Changes to a minibinder against a LuxR family regulator

The target is a two component transcriptional regulator of the LuxR family, from Bacteroidota.

Target sequence: MITTAIVEDQSRYRDLLRLILTGSDSIQLLFEREHCRNILDDVVKEMPDVLIMDIDLPGKSGIDAVIELKAVFPEIKILMLTVFEDDEKIFSAIKAGANGYLLKKDSPQKILDAIREVSEGKASMNGLIAKKVMEYFRKKPATNMEEFNLTRREHEILELLIEGLSYKEIAAKCYISPETMNSHIKNIYQKLNVHSRAQISARFGNSKPL

Starting binder sequence: SEEERYRERAAQLAEVLAKFVQTEEDRAEARRLYEEAKRRPSKSIIDTMQAFLMENVNKVLRQ

The two are predicted to dock like this:
């Protein structure tokens, strides 16, 4: 018997989720809430094996609730179930510590399977969401100064290069001479093992968080 | 009995489905499925009602 709880503000979707969960002999619903403003207290009273959380909730975002819950209960299992499929929401929820991410349009069987997977300590995502997460991490720039041994100045200049500023614009913003700018560029290229600005754009372009 | 369990499930499905159907055509189909489930309760009709429910949920989500 897997214990669950639901946080969902729309009554018809909460009713739908209750219908899905109570249709399984192996799942028990402990409580339902319309918001997450008191979710820590709710969980202290009745700790579910899996907490099902929507993102768009009145007063406090479900993502903020995940952050709070994981800070106090690192082992809590949280499955996001939401309408949002945009990259920003997905990545924010995963970064917050969500153990799975599904869409409200996913089939009832997919939702039940995800609850079982998450309760067992596995991550659970549908294939489209999983693809987005993998693409996000592939595109994320390796702009860590320590990884490439960039100085603080070199990192600052690299960020401006990625933003698309001209060498002249960067030199003006950084209050350095064209000769000094060229020296920094040479050092950055060497440390990144690239030979052109086009290679920087290809490696780091479109790498802003979604 | 098994039939009583299916009838109870059908009633629960019908209640939730009524909250998602948007057109008179879909309301009529929801009623038809529920009347069939009351008359001949089975896993097959429950599965059909669930599929129709999720079809209507998806219509609402696309709005």
């Amino acid at each position: 018997m897997i214990t669950t709880a639901i946080v969902e503000d729309q009554s018809r979707y909460r009713d739908l989720l209750r219908l899905i969960l109570t249709g399984s002999d192996s799942i028990q619903l402990l409580f339902e809430r319309e918001h997450c403003r008191n979710i820590l207290d709710d969980v202290v009273k009745e700790m579910p094996d899996v907490l099902i959380m929507d993102i768009d909730l009145p007063g406090k975002s479900g993502i903020d609730a995940v952050i709070e819950l994981k800070a106090v209960f690192p082992e809590i299992k949280i499955l996001m179930l939401t309408v949002f499929e945009d990259d920003e929401k997905i990545f924010s929820a995963i970064k917050a510590g969500a153990n799975g991410y599904l869409l409200k349009k996913d089939s009832p069987q997919k939702i039940l399977d995800a609850i079982r997977e998450v309760s067992e300590g596995k991550a659970s995502m549908n294939g489209l969401i999983a693809k987005k997460v993998m693409e996000y991490f592939r595109k994320k720039p390796a702009t860590n100064m320590e990884e490439f041994n960039l100085t603080r100045r070199e990192h600052e200049i690299l960020e401006l290069l990625i933003e698309g500023l001209s060498y002249k614009e960067i030199a003006a913003k950084c209050y350095i001479s064209p000769e000094t700018m060229n020296s920094h560029i040479k050092n950055i290229y060497q440390k990144l093992n690239v030979h052109s600005r086009a290679q920087i754009s290809a490696r780091f372009g479109n790498s802003k968080p979604l | 009995s098994e039939e009583e369990r299916y009838r109870e499930r059908a009633a629960q499905l019908a209640e939730v489905l009524a909250k998602f159907v948007q057109t008179e055509e879909d309301r009529a189909e929801a009623r038809r499925l529920y009347e069939e489930a009351k008359r001949r309760p089975s896993k097959s009709i429950i599965d059909t009602m669930q599929a129709f429910l999720m079809e209507n949920v998806n219509k609402v989500l696309r709005q």

All structures and outcomes here come from comparing computed models, and none has been measured.

Q: Suppose V16A/M54F is introduced into the starting binder, the first incumbent. What happens to predicted binding?

A: It decreases sharply. Binder V16, in helix 1, rests against target D15, L16 and L19, while binder M54, in helix 3, meets target P108. With one shrunk and the other made aromatic, the design cannot be placed reliably on the target. Either change could be responsible.

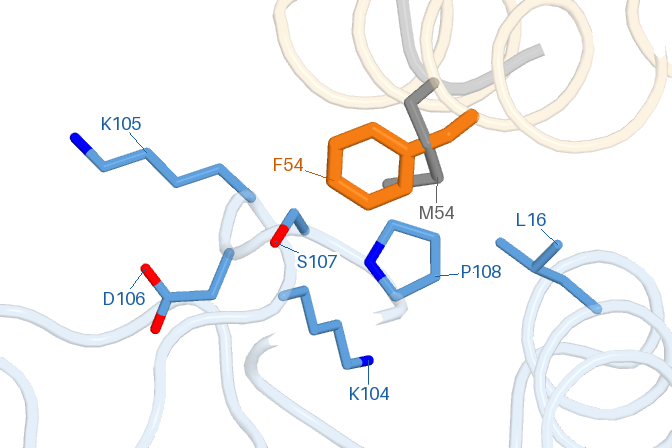
M54F beside target L16, K105 and P108, with the old side chain gray, the new one orange and the target's residues blue. Each close-up shows one of several predicted models, with close polar atoms joined by dashes; the text goes by what most predictions agree on, which may be fewer bonds.

Q: What happens to modelled affinity when R9E/Q22I is introduced?

A: It falls steeply. Binder R9, in helix 1, lies against target L19 and hydrogen bonds to its backbone, whereas binder Q22 sits in a loop with no lasting contact. The design finds no dependable pose. R9E is the likelier cause, though this pair cannot establish that.

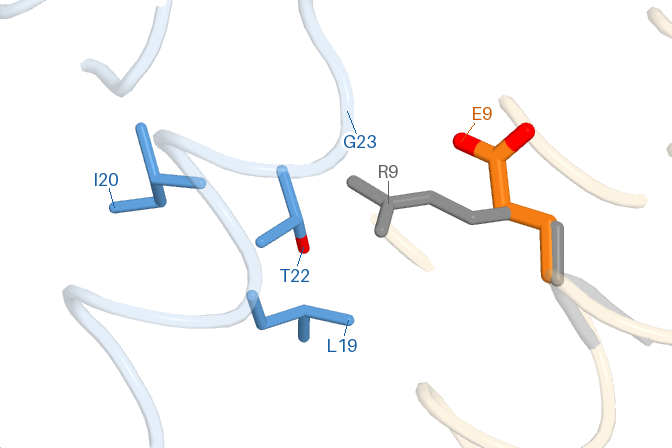
R9E, laid onto the incumbent's pose, near target L19, I20, T22 and G23.

Q: Is F20E/V60Y expected to reduce binding?

A: Yes, predicted binding drops. Binder F20, in helix 1, covers target R12, Y13 and L16, and glutamate trades this for a salt bridge to R12. In helix 3, tyrosine only grazes target R12, which binder V60 leans on. Binder V16 and K19 also lose contacts, and gains at binder Q12 and M54 apparently do not compensate.

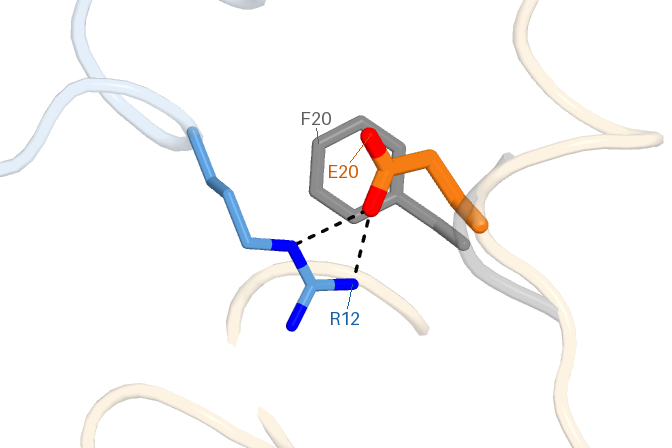
F20E and target R12, with the incumbent laid onto the variant's pose.

Q: Weaker or stronger in the prediction: the binder with L61M?

A: Weaker. Binder L61, near the end of helix 3, touches target Y13, K104 and K105, and the more flexible methionine touches the same residues. The contacts do not explain the loss.

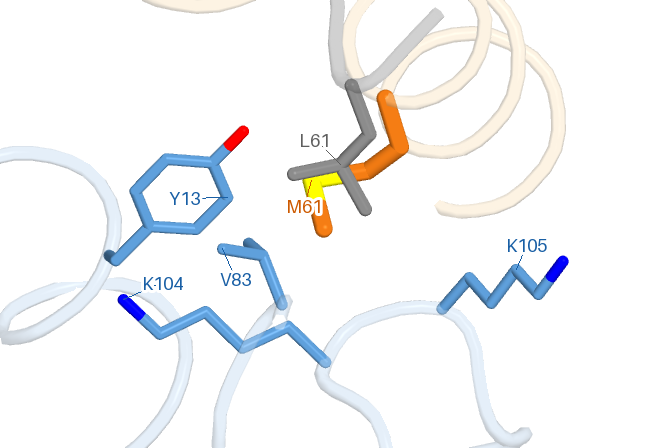
L61M among target Y13, V83, K104 and K105.

Q: For predicted binding, is R9E alone an upgrade or a downgrade?

A: A large downgrade. No reliable pose remains, even with binder Q22 intact. A glutamate side chain is shorter than arginine, opposite in charge and unable to donate a hydrogen bond to the backbone of target L19, which may account for the result.

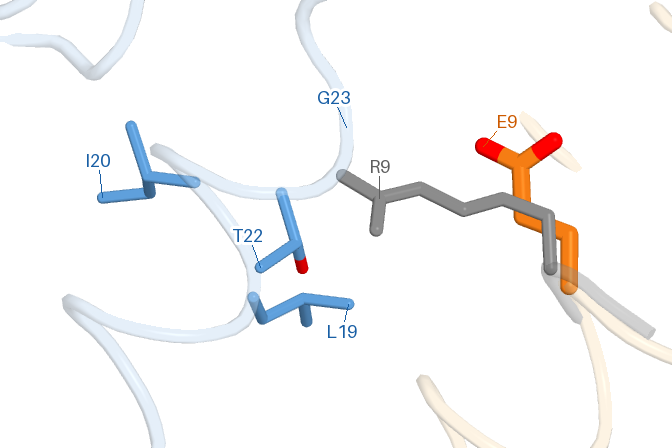
R9E near target L19, I20, T22 and G23.

Q: Does V57I weaken or strengthen modelled binding?

A: It weakens it greatly. Binder V57, in helix 3, sits against target L16. Isoleucine adds just one carbon, yet the design has no convincing placement, suggesting that there is little spare room here.

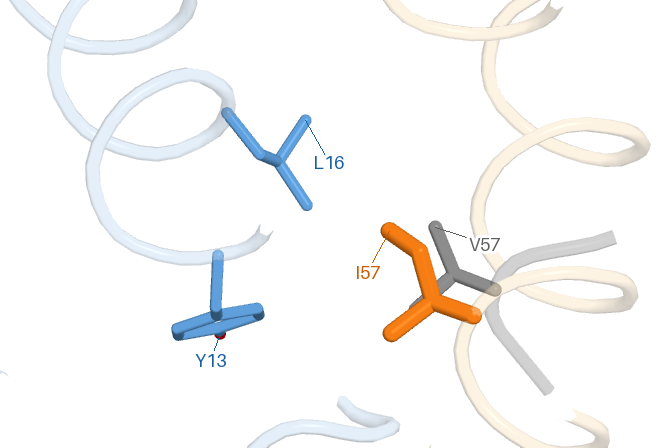
V57I beside target Y13 and L16.

Q: Suppose F20D is introduced. What happens to computed binding?

A: It decreases sharply. The design loses the ring that meets target R12, Y13 and L16, and its position becomes uncertain. Short, charged aspartate is probably a poor cover for this largely nonpolar patch.

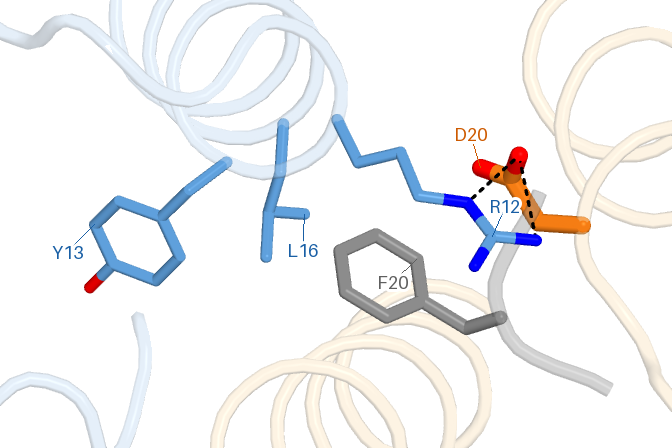
F20D beside target R12, Y13 and L16.

Q: What happens to predicted affinity with R9I?

A: It falls a long way. Isoleucine could in principle pack against target L19, but its side chain cannot form arginine's hydrogen bond, and no trustworthy pose emerges. Negative charge therefore seems not to be the whole problem with R9E: arginine's reach and hydrogen bonding probably matter.

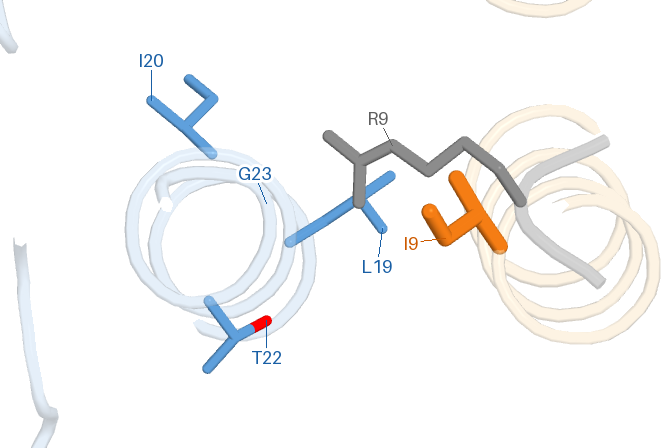
R9I near target L19, I20, T22 and G23.

Q: Does F20E alone reduce predicted binding?

A: Yes, though less than F20D does. Glutamate lies against target R12 and forms a salt bridge with it, but gives up target Y13 and L16. The pose shifts: binder V16 leaves target D15 and L16, and binder K19 loses its backbone hydrogen bond to target R12, while binder Q12 and M54 gain contacts. Glutamate's extra length may permit a bridge that aspartate cannot make.

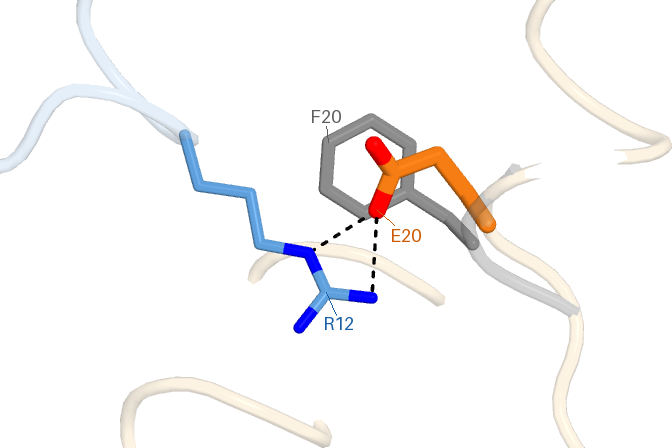
F20E and target R12, with the incumbent overlaid on the variant's pose.

Q: Weaker or stronger, as modelled: the binder with F20L/M54F?

A: Weaker. The design moves to another surface, where binder L20 meets target F137 and binder F54 lies among target I94, A98, N99, G100, A123 and M125. New contacts need not mean a better interface, and neither change can be singled out as causing the move.

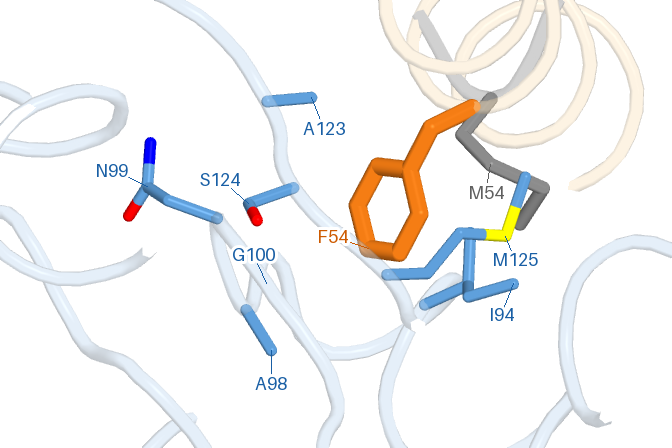
M54F near target I94, A98, A123 and M125, with the incumbent laid onto the variant's pose.

Q: For computed binding, is V60W an upgrade or a downgrade?

A: A large upgrade, and this design becomes the incumbent. Binder V60 reaches only target R12, whereas tryptophan spreads across target Q10, R12 and Y13. Binder M54 also picks up target L16. Binder F20 and L61 let go of target Y13, and binder K19 stops packing against target R12, but the broad indole ring seems to more than repay this. Tyrosine, tried only alongside F20E, makes no comparable contact.

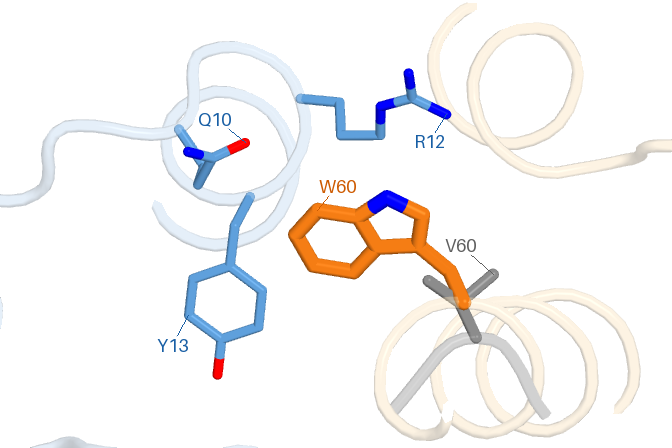
V60W beside target Q10, R12 and Y13.

Q: With W60 carried forward, does F20D/V57Y weaken or strengthen predicted binding?

A: It weakens it greatly. In the incumbent, binder F20 touches target R12 and L16, and binder V57 touches target Y13 and L16. The new design has no credible pose. F20D is already very costly in the starting binder, so tyrosine's share is unknown.

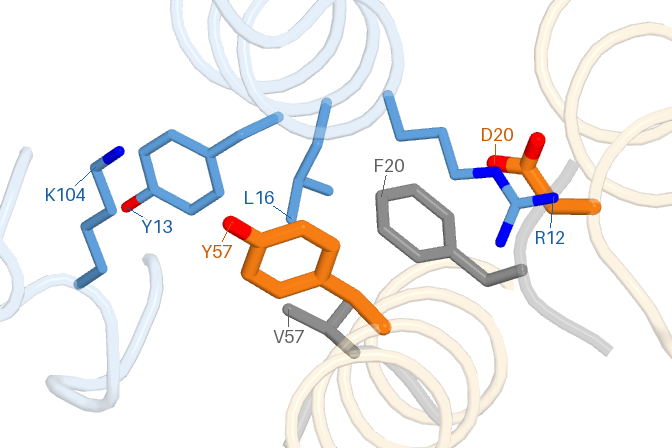
F20D/V57Y near target R12, Y13, L16 and K104.

Q: Suppose R9M/Q12M goes into the incumbent. What is expected to happen to binding?

A: Predicted binding decreases sharply. Methionine is long but cannot reproduce the hydrogen bond from binder R9 to target L19, a residue that binder Q12, also in helix 1, merely brushes. The design cannot be placed with confidence, consistent with the other losses of R9, although Q12M may contribute.

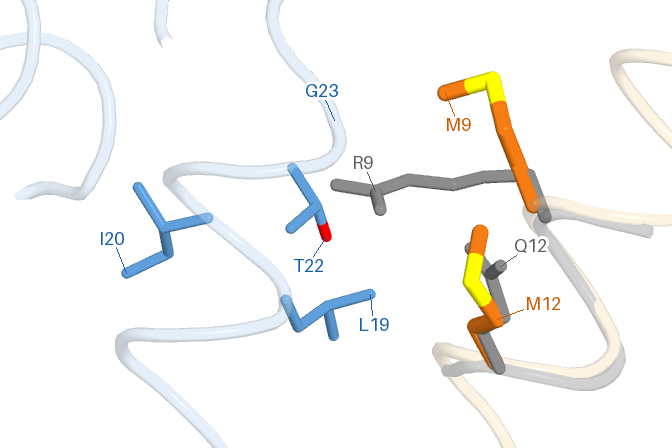
R9M/Q12M near target L19, I20, T22 and G23.

Q: What happens to computed affinity with Q12V/L61W?

A: It falls steeply. Binder Q12 has little contact to lose, while binder L61 rests on target K104 and K105. No dependable pose results. Tryptophan may be too bulky at this position, but the two changes are not tested separately.

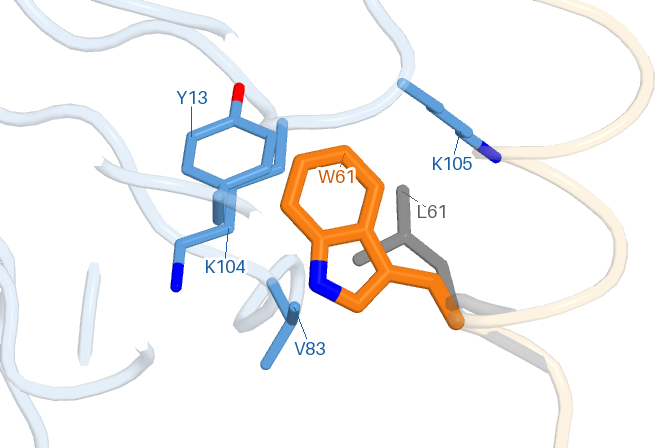
L61W, laid onto the incumbent's pose, among target Y13, V83, K104 and K105.

Q: Does R9K/F20I reduce modelled binding?

A: Yes, severely. Lysine keeps the positive charge and isoleucine stays hydrophobic, yet the placement becomes unreliable. The backbone of target L19 may need arginine's longer reach, target R12 and L16 may need a flat ring, or both.

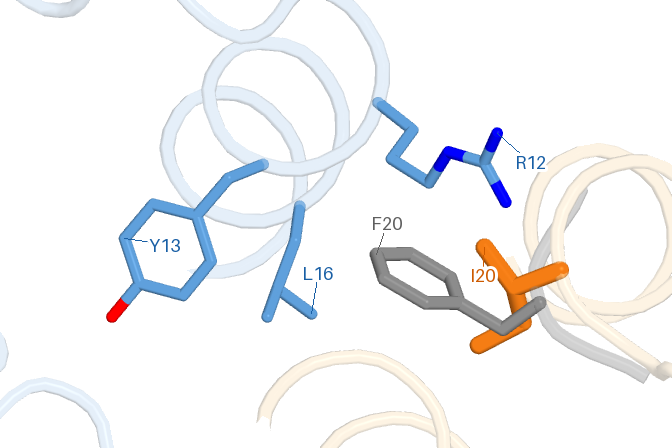
F20I, laid onto the incumbent's pose, beside target R12, Y13 and L16.

Q: Weaker or stronger in the prediction: the binder with W60K?

A: Much weaker. Lysine removes the ring spanning target Q10, R12 and Y13, leaving no convincing pose. Its slender chain offers less packing surface, and its charge may repel target R12.

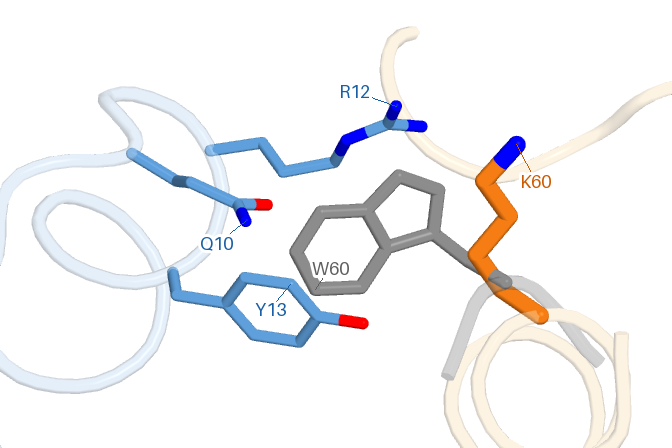
W60K beside target Q10, R12 and Y13.

Q: For predicted binding, is Q50M/N58R an upgrade or a downgrade?

A: An upgrade, and both changes join W60 in the new incumbent. In helix 3, binder Q50 has no consistent contact and binder N58 only skims target K105. Methionine now settles against the nonpolar ring of target P108, while arginine lies along target K105 and hydrogen bonds to its backbone. Both plausibly help, but their shares cannot be separated.

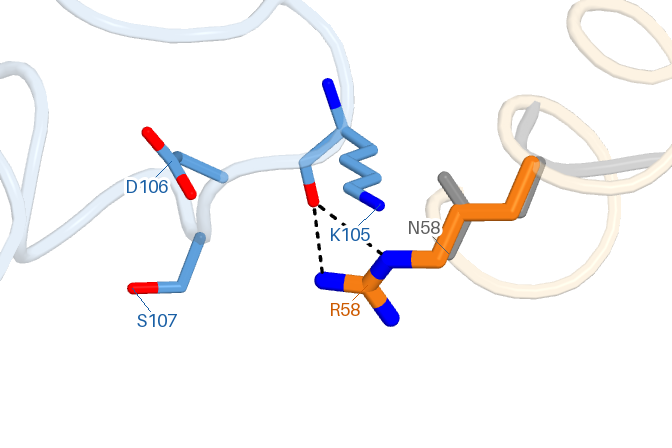
N58R beside target K105, D106 and S107.

Q: Does R9M/Q12L weaken or strengthen this incumbent's modelled binding?

A: It weakens it greatly. The hydrogen bond to target L19 disappears and the design docks differently, with binder M9 on target M134 and binder L12 on target M134 and R138. This fits a role for binder R9 in holding helix 1 in place, though Q12L may also matter.

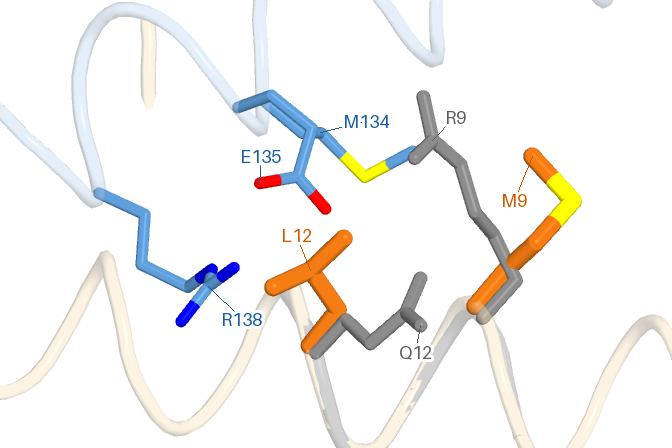
R9M/Q12L near target M134, E135 and R138, with the incumbent laid onto the variant's pose.

The best design overall carries Q50M/N58R/V60W. It is predicted to bind far better than the starting binder, and its interface is modelled with confidence.

Final sequence: SEEERYRERAAQLAEVLAKFVQTEEDRAEARRLYEEAKRRPSKSIIDTMMAFLMENVRKWLRQ

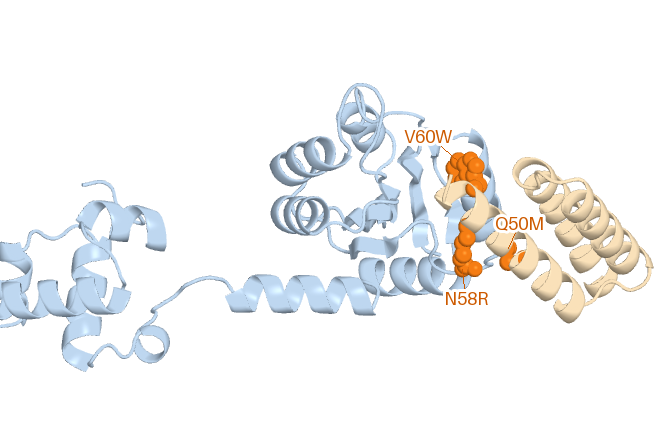
The final complex, with the target pale blue, the binder pale orange and the side chains of Q50M/N58R/V60W as orange spheres.

The predictions favor a binder that covers target L16 and L19 with nonpolar side chains and adds polar contacts around them. On binder helix 1, that means L13, V16 and aromatic F20 for packing, R9 for a hydrogen bond to the backbone of target L19, and K19 for a salt bridge with target D15.

On binder helix 3, they favor tryptophan at position 60, the clearest single gain, lying across target Q10, R12 and Y13. Binder L53, M54 and compact V57 cover target L16, and binder L61 meets target K104 and K105. Binder M50 and R58, favored as a pair, add packing at target P108 and a hydrogen bond to the backbone of target K105.

In the binder, the predictions argue against replacing R9, putting an acid at position 20, enlarging V57 or placing lysine at position 60. Even conservative changes such as V57I and L61M lower predicted binding.